Side-chain recognition between a minibinder and a Paenibacillus DUF3168 protein

The surface covered by the binder lies on a DUF3168 domain-containing protein from Paenibacillus. It is formed by a helix near the start of the chain, a short helical segment further along, and the neighbouring loops, and it presents a mixture of charged, polar and hydrophobic groups.

Target sequence: MSRFRELGSLRTKVLEKLISSQELCKALQYDNSNYLNRETIDDPSSLLFNKIYPYNHVPELSSDASSYVTFSFKEYRPTDNLKFKSALLHFQVLVHKDLIRTDYENLRYDDIIAAIDELFNDERILGIGKLEFYRMDEMFVNTNYVGYYLQYKLYEFK

Starting sequence of the 64-residue minibinder: SNLDSPVDTAEDLREAVRVFRAQGGKPGESSVANLERFAAENGGRFPFTIRDIIRFLELAARKQ

This is the structural model for those sequences.
């Protein structure tokens, strides 16, 4: 049985972890510059397929200003250890230019990146061992959005 | 209904919702609306199977 049949389950685990963070969910849900001071989100699962996507979704230029997190699993490779393969949990953080400024010391995408890192770095939620920070950099999206990608290294049995 | 079939049409999405209800699930109004908007934005196709959609509906329902 291929271990790639487990991808659906892995995807659900990542989604569950993302919606468990009020800080992340508030930064995505509220367009206000004081989003961390807004009401607790009663149903964070309402962000699924609205602000949080389990594939590399790109917002259209004509859409209302919003913020998004997407993720996918990339770069599955054999390792030198014949029993394991490696991969990247690849996040994209997309923030409309009108939503970048905040009432806080950080920009909106800074807060979203930090919230993801707090949820996933050194955490034992996928594969074997801990997820480890791998890479973060700016990415082009379109003229209205600023994008960053954020990646964590994971290992699984072959 | 093959749960491992891709969701290629709006009818496939409705099948996933029907199976979830038949299992005793209670899909939230927001969850179904989000999935239908996603399908419309992607020409009726999902990069997911019927089983995957059921998993998303199950996750959303846990808060209830």
């Amino acid at each position: 049985m291929s271990r790639f049949r487990e991808l659906g389950s892995l995807r659900t685990k990542v989604l569950e972890k993302l919606i468990s963070s009020q800080e992340l969910c508030k930064a995505l849900q509220y367009d206000n510059s004081n989003y961390l001071n807004r009401e607790t989100i009663d149903d964070p699962s309402s962000l699924l397929f609205n602000k949080i996507y389990p594939y590399n979704h790109v917002p259209e230029l004509s859409s209302d200003a919003s913020s998004y997190v997407t993720f996918s699993f990339k770069e599955y490779r054999p390792t030198d250890n014949l029993k394991f393969k490696s991969a990247l949990l690849h996040f994209q953080v997309l923030v409309h230019k009108d939503l970048i400024r905040t009432d806080y010391e950080n920009l909106r995408y800074d807060d979203i990146i930090a919230a993801i890192d707090e949820l996933f770095n050194d955490e034992r939620i996928l594969g074997i061992g801990k997820l480890e920070f791998y890479r973060m950099d700016e990415m082009f999206v379109n003229t209205n959005y600023v994008g960053y990608y954020l990646q964590y290294k994971l290992y699984e049995f072959k | 209904s093959n749960l491992d079939s891709p969701v290629d049409t709006a009818e496939d999405l409705r099948e996933a919702v029907r199976v979830f209800r038949a299992q005793g699930g209670k899909p939230g109004e927001s969850s179904v609306a989000n999935l239908e908007r996603f399908a419309a934005e992607n020409g009726g196709r999902f990069p997911f199977t019927i089983r995957d959609i059921i998993r998303f509906l199950e996750l959303a329902a846990r808060k209830q």

All structures and binding effects described here are computational predictions, and none comes from an experimental measurement. Each trial alters the best design so far and is compared with it. The starting design has no reliably modelled position on the target.

Trial 1 makes the substitution F48->Y in a binder loop, and predicted binding is about the same. Tyrosine keeps the aromatic ring and adds a hydroxyl group. Neither version docks convincingly, so there are no contacts to compare, and F48 is retained.

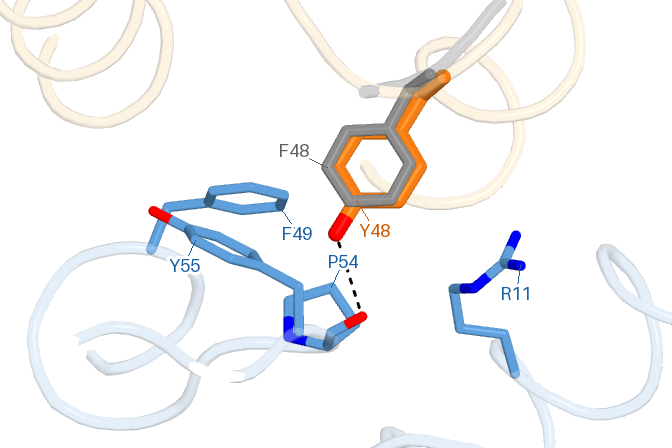
Binder F48->Y near target R11, F49, P54 and Y55, with the old side chain gray, the new one orange and target residues blue, as in all the close-ups. These views use one predicted model apiece and draw its polar contacts as dashes; the text counts only contacts that most of the models share.

Trial 2 introduces F56->T in helix 3 of the binder, and predicted affinity is lower. A large hydrophobic ring gives way to a small polar group less suited to a helix. The placement remains uncertain, so contacts cannot explain the loss, and the starting design stands.

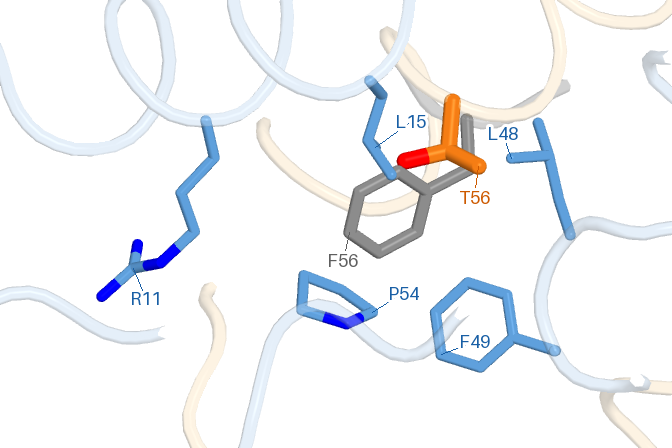
Binder F56->T with target R11, L15, L48, F49 and P54.

With R37->T in helix 2 of the binder, trial 3 sees computed binding go down. The substitution removes a long, positively charged side chain, but again there is no dependable complex from which to read the cause. R37 stays.

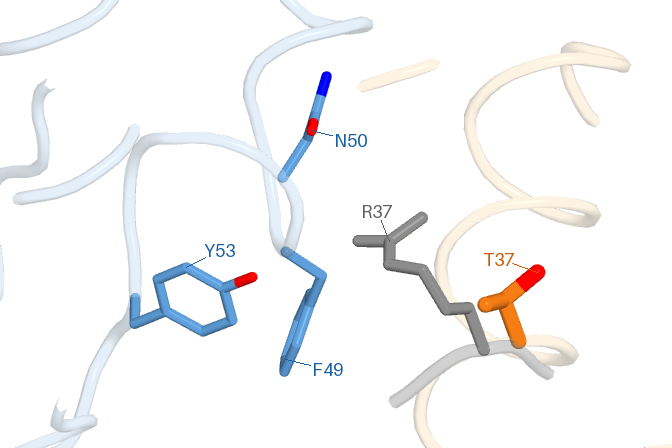
Binder R37->T beside target F49, N50 and Y53.

Trial 4 makes F38->A at the next position of helix 2, and predicted binding is much stronger. The binder now takes up a well-defined position, with A38 resting against target F49. A likely reading is that this helix must approach the target loop closely, and a methyl group fits where a phenyl ring obstructs. This variant becomes the best design so far.

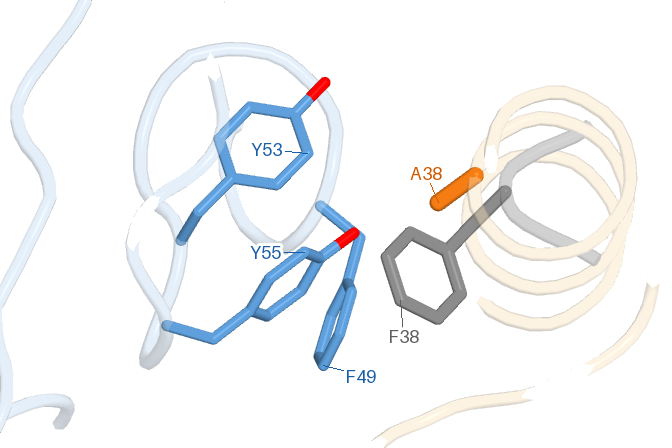
Binder F38->A with target F49, Y53 and Y55.

In trial 5, the binder loop substitution P47->A leaves predicted affinity essentially unchanged. Proline lies against target Y55, whereas alanine makes no lasting contact. Binder N42 gains a hydrogen bond to the same tyrosine, which may offset the loss, or the proline contact may simply be worth little. The design keeps P47.

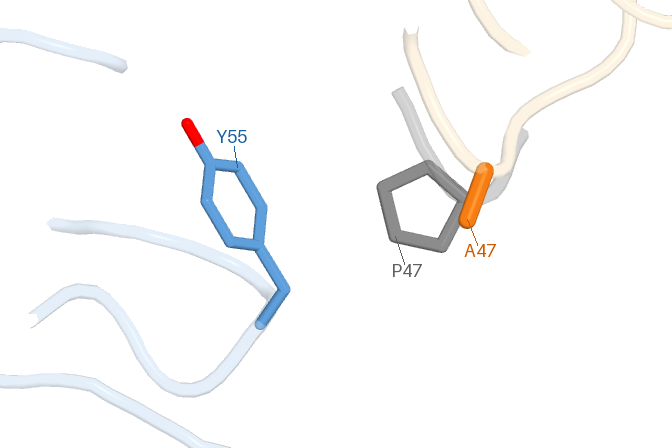
Binder P47->A next to target Y55.

Trial 6, D52->E in helix 3 of the binder, is expected to reduce affinity. Aspartate forms a salt bridge with target R11, and glutamate preserves it while also touching target G8. The contacts alone do not account for the decline, although the longer, more flexible side chain may be a poorer fit for the gap. D52 is kept.

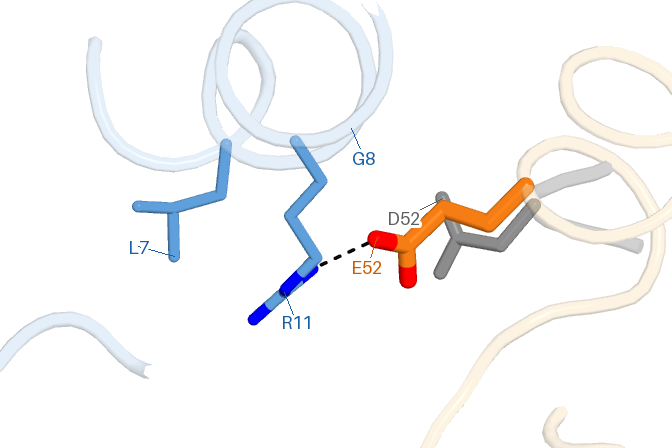
Binder D52->E with target L7, G8 and R11.

Trial 7 places N34->L in helix 2 of the binder, and computed binding goes down sharply. Asparagine hydrogen-bonds to the backbone of target S46 and L48 and lies against target F49. Leucine, similar in size but unable to form those bonds, touches target N50 instead. Elsewhere, binder L59 loses target T12, while binder D4 gains a salt bridge to target R5 and binder N42 engages target Y55. The new contacts apparently cannot replace an amide matched to the target's backbone, and the substitution is dropped.

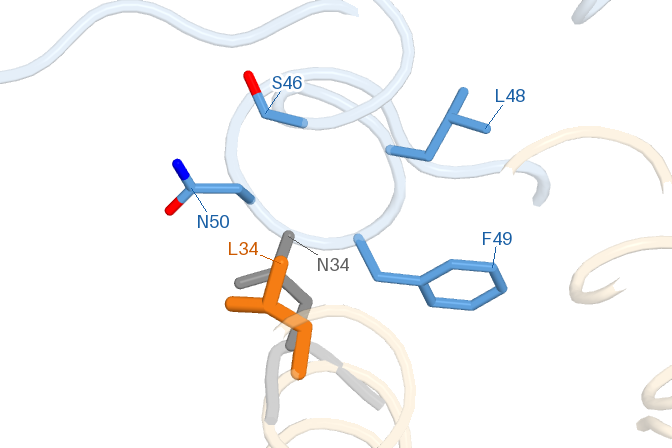
Binder N34->L among target S46, L48, F49 and N50.

Predicted binding is much weaker in trial 8, which makes L59->K in helix 3 of the binder. Leucine nestles among target T12, L15, E16 and L48, where helix and loop come together. With lysine, the binder no longer has a reliable placement, probably because a charged group is costly to bury there. L59 remains.

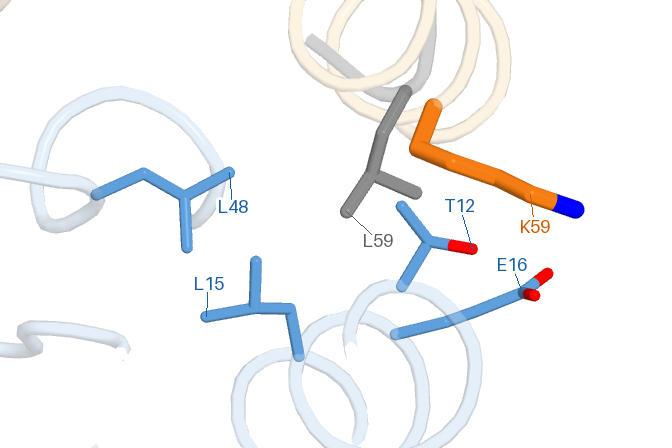
Binder L59->K with target T12, L15, E16 and L48.

Trial 9 makes F56->E one turn earlier on the same helix, and predicted affinity is far lower. The phenyl ring covers a hydrophobic patch made of target L15, F49 and P54, and the glutamate variant fails to dock convincingly. A carboxylate would have to shed water against this patch with little in return, which plausibly explains the result. The substitution is not carried forward.

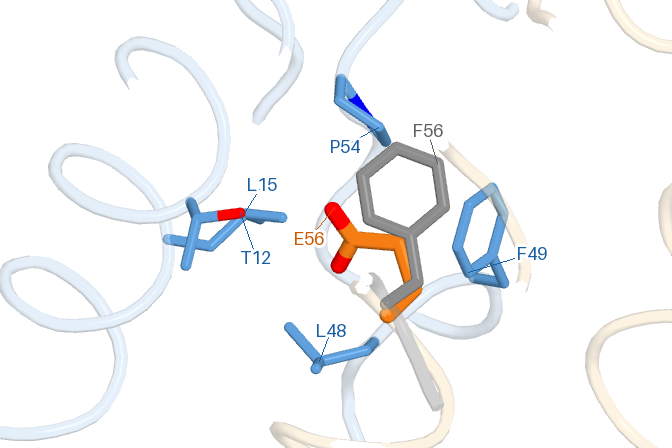
Binder F56->E with target T12, L15, L48, F49 and P54.

In trial 10, A38->I in helix 2 of the binder is expected to reduce affinity greatly. Isoleucine keeps the contact with target F49 and adds target Y53, and binder S30 now touches target S46. However, binder R37 loses its hydrogen bond to target N50, and binder F46 separates from target Y55. The branched side chain seems to wedge its neighbours away. Since both phenylalanine and isoleucine fare far worse than alanine, the site appears to have little room, and A38 is retained.

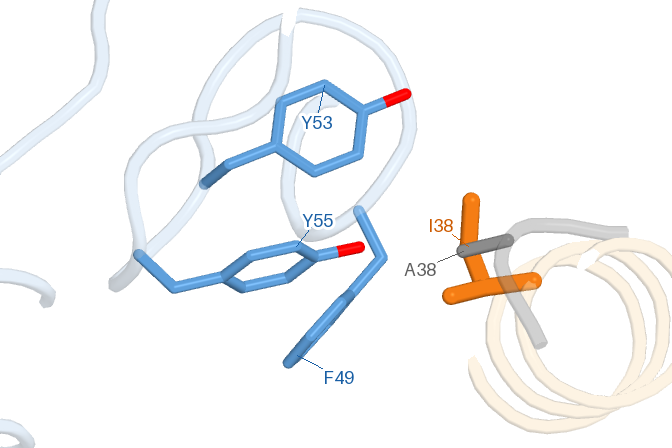
Binder A38->I beside target F49, Y53 and Y55.

Trial 11 combines G28->K in a binder loop with S31->F in helix 2, and predicted binding is stronger. Neither original residue has a persistent contact with the target. K28 lies along target D43, forms a salt bridge with it and hydrogen-bonds to target S45, while F31 settles against target L48 and F49. Each suits its surroundings, a cation beside an acid and a ring beside hydrophobic side chains, but their contributions cannot be separated. Both enter the best design so far.

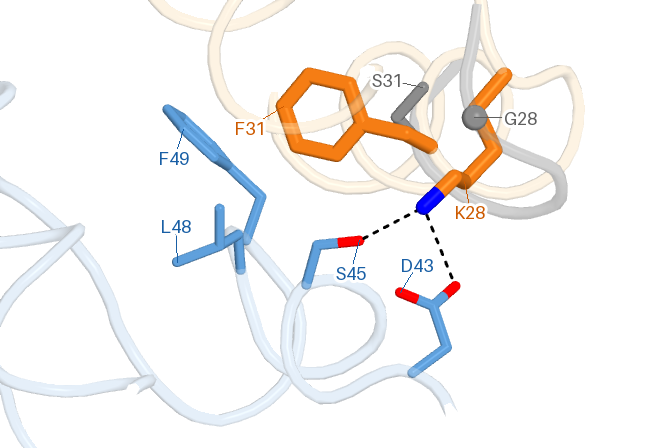
Binder G28->K and S31->F with target D43, S45, L48 and F49.

Trial 12 applies F56->E to this updated binder, and computed binding goes down steeply. This time the complex is defined well enough to inspect. Glutamate hydrogen-bonds to target T12 and still touches target L15 and F49, but the ring's contact with target P54 is gone. Even with a broader interface and a polar partner, an acid seems a poor cover for this hydrophobic patch. F56 stays in place.

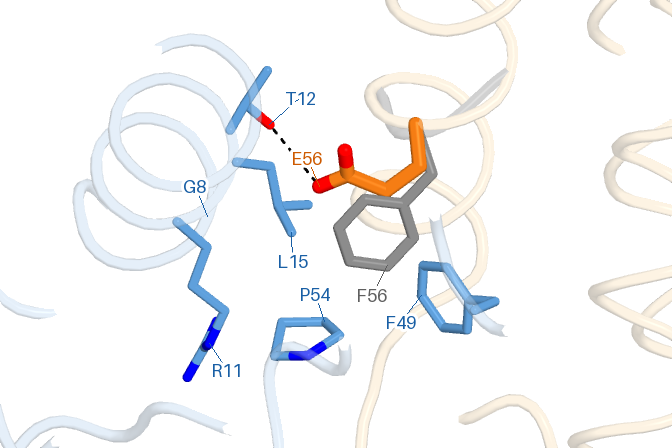
Binder F56->E with target G8, R11, T12, L15, F49 and P54.

Trial 13 makes F46->L in a binder loop, and predicted affinity is higher. Phenylalanine touches target F49 and Y55, whereas leucine touches only Y55, so added contact is not the explanation. Perhaps the smaller hydrophobic side chain eases crowding around target F49, which several other binder residues also approach. L46 is carried forward.

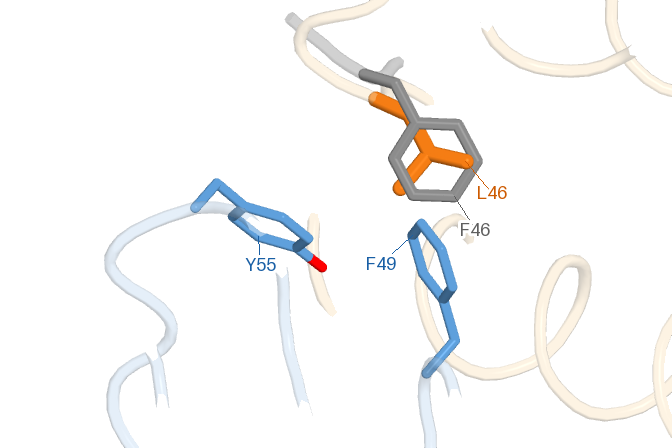
Binder F46->L next to target F49 and Y55.

Trial 14 pairs R37->M in helix 2 of the binder with L46->S in the following loop, and predicted binding is weaker. Arginine hydrogen-bonds to target N50 and the backbone of target F49, and leucine leans on target Y55. Neither replacement holds a steady contact. Binder P47 also loses target Y55, and the salt bridge from binder D52 to target R11 disappears. The missing hydrogen-bond donors, the missing hydrophobic surface or both could be responsible, and neither substitution is kept.

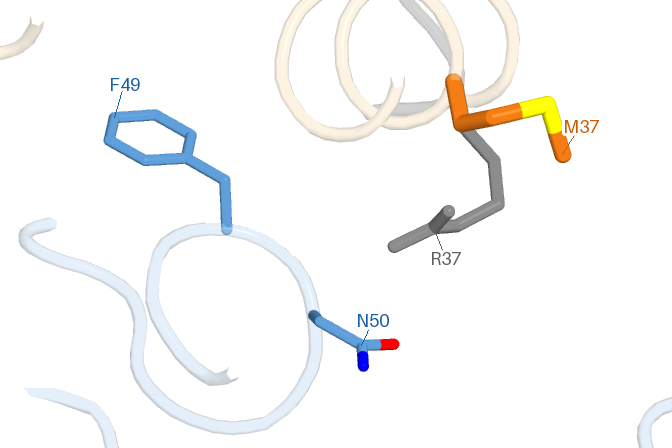
Binder R37->M with target F49 and N50.

Computed binding holds about level in trial 15, which makes R62->A in the binder's terminal loop. The salt bridge to target E16 is lost, while binder K63 gains contacts with target I19 and S45. An ion pair near a chain end may contribute little, or the adjacent lysine may compensate. The best design so far keeps R62.

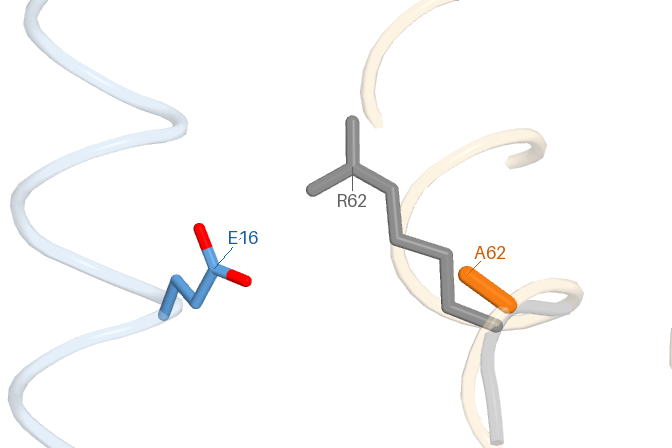
Binder R62->A near target E16.

Trial 16 makes F31->I and L35->W together in helix 2 of the binder, and predicted affinity is much lower. Position 31 exchanges its hydrophobic partners, target L48 and F49, for target S46. Tryptophan at position 35 touches target F49, as leucine does. Binder A38 loses target F49 and binder L59 loses target L48, although binder Q64 gains target I19. The pattern suggests disturbed packing around the target loop, whether from the lost ring, the bulky indole or both. The pair is set aside.

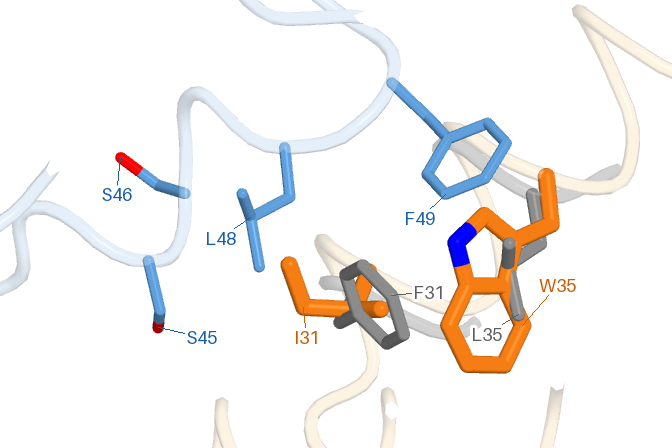
Binder F31->I and L35->W with target S45, S46, L48 and F49.

In trial 17, the binder loop substitution F48->Q is expected to reduce affinity. Phenylalanine fits against target R11, F49, P54 and Y55, while glutamine only grazes the last three. Binder L46 picks up target F49 and binder F56 picks up target R11, but binder R37 loses its hydrogen bond to target N50. A flexible amide probably fills this largely nonpolar site less well than a flat ring, and F48 is retained.

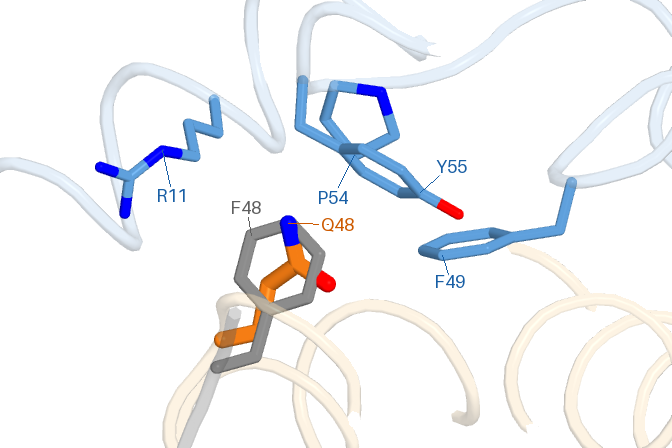
Binder F48->Q among target R11, F49, P54 and Y55.

Trial 18 joins N34->L in helix 2 of the binder with P47->I in the loop, and computed binding goes down. Leucine touches target S46 and N50, giving up asparagine's backbone hydrogen bonds and its contact with target F49. Isoleucine only brushes target Y55, on which proline rests, and binder F56 gains target R11. The result for N34->L alone in trial 7 makes it a likely contributor, but the effect of P47->I is not isolated. Neither is adopted.

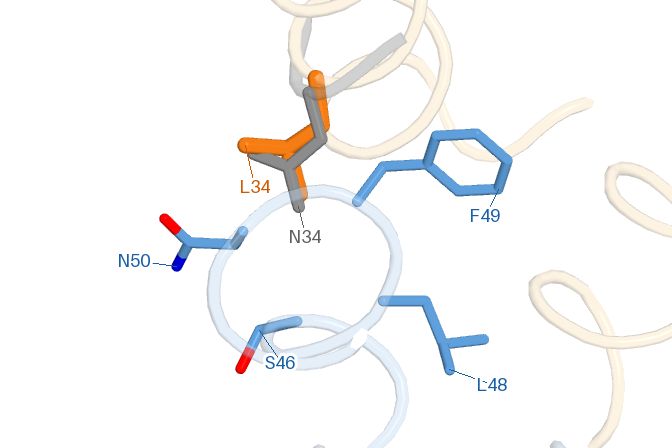
Binder N34->L with target S46, L48, F49 and N50.

The best design overall is the variant from trial 13, which carries G28->K, S31->F, F38->A and F46->L. Its predicted binding is much stronger than that of the starting design, and its interface is modelled with confidence.

Final sequence: SNLDSPVDTAEDLREAVRVFRAQGGKPKESFVANLERAAAENGGRLPFTIRDIIRFLELAARKQ

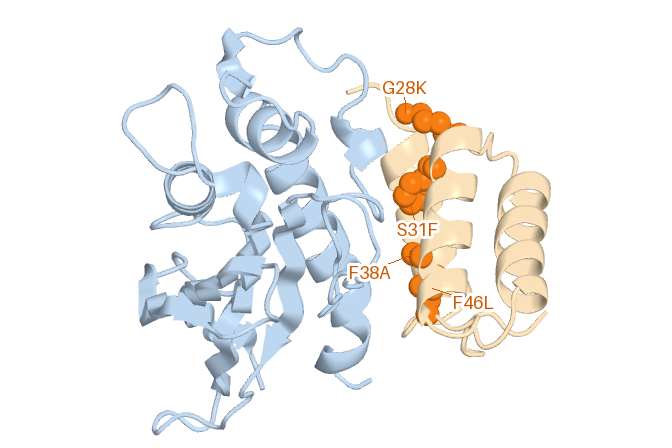
The whole final complex, with the target pale blue, the binder pale orange and the side chains that differ from the start shown as orange spheres.

On this target, the predictions favor a binder that surrounds the target's F49 with closely fitted hydrophobic side chains. Binder helix 2 supplies F31, L35 and a small residue, alanine, at position 38. The following loop supplies an aromatic ring at position 48 and leucine, in preference to phenylalanine, at position 46, both against target Y55. On helix 3, binder F56 and L59 extend the nonpolar surface to target L15.

Around this core, the predictions favor polar groups of suitable reach: an amide at binder position 34 for the backbone of target S46 and L48, and aspartate at binder position 52 for target R11. Binder R37 beside target N50 and binder K28 beside target D43 fit the same pattern, although the evidence for them, as for F31 and L35, is less direct. Binder positions 47 and 62 each accept alanine with little predicted effect. The changes to avoid in the binder are bulk at 38, a hydrophobic replacement for the amide at 34, a longer acid at 52, and polar or charged side chains in place of the hydrophobic groups at 48, 56 and 59.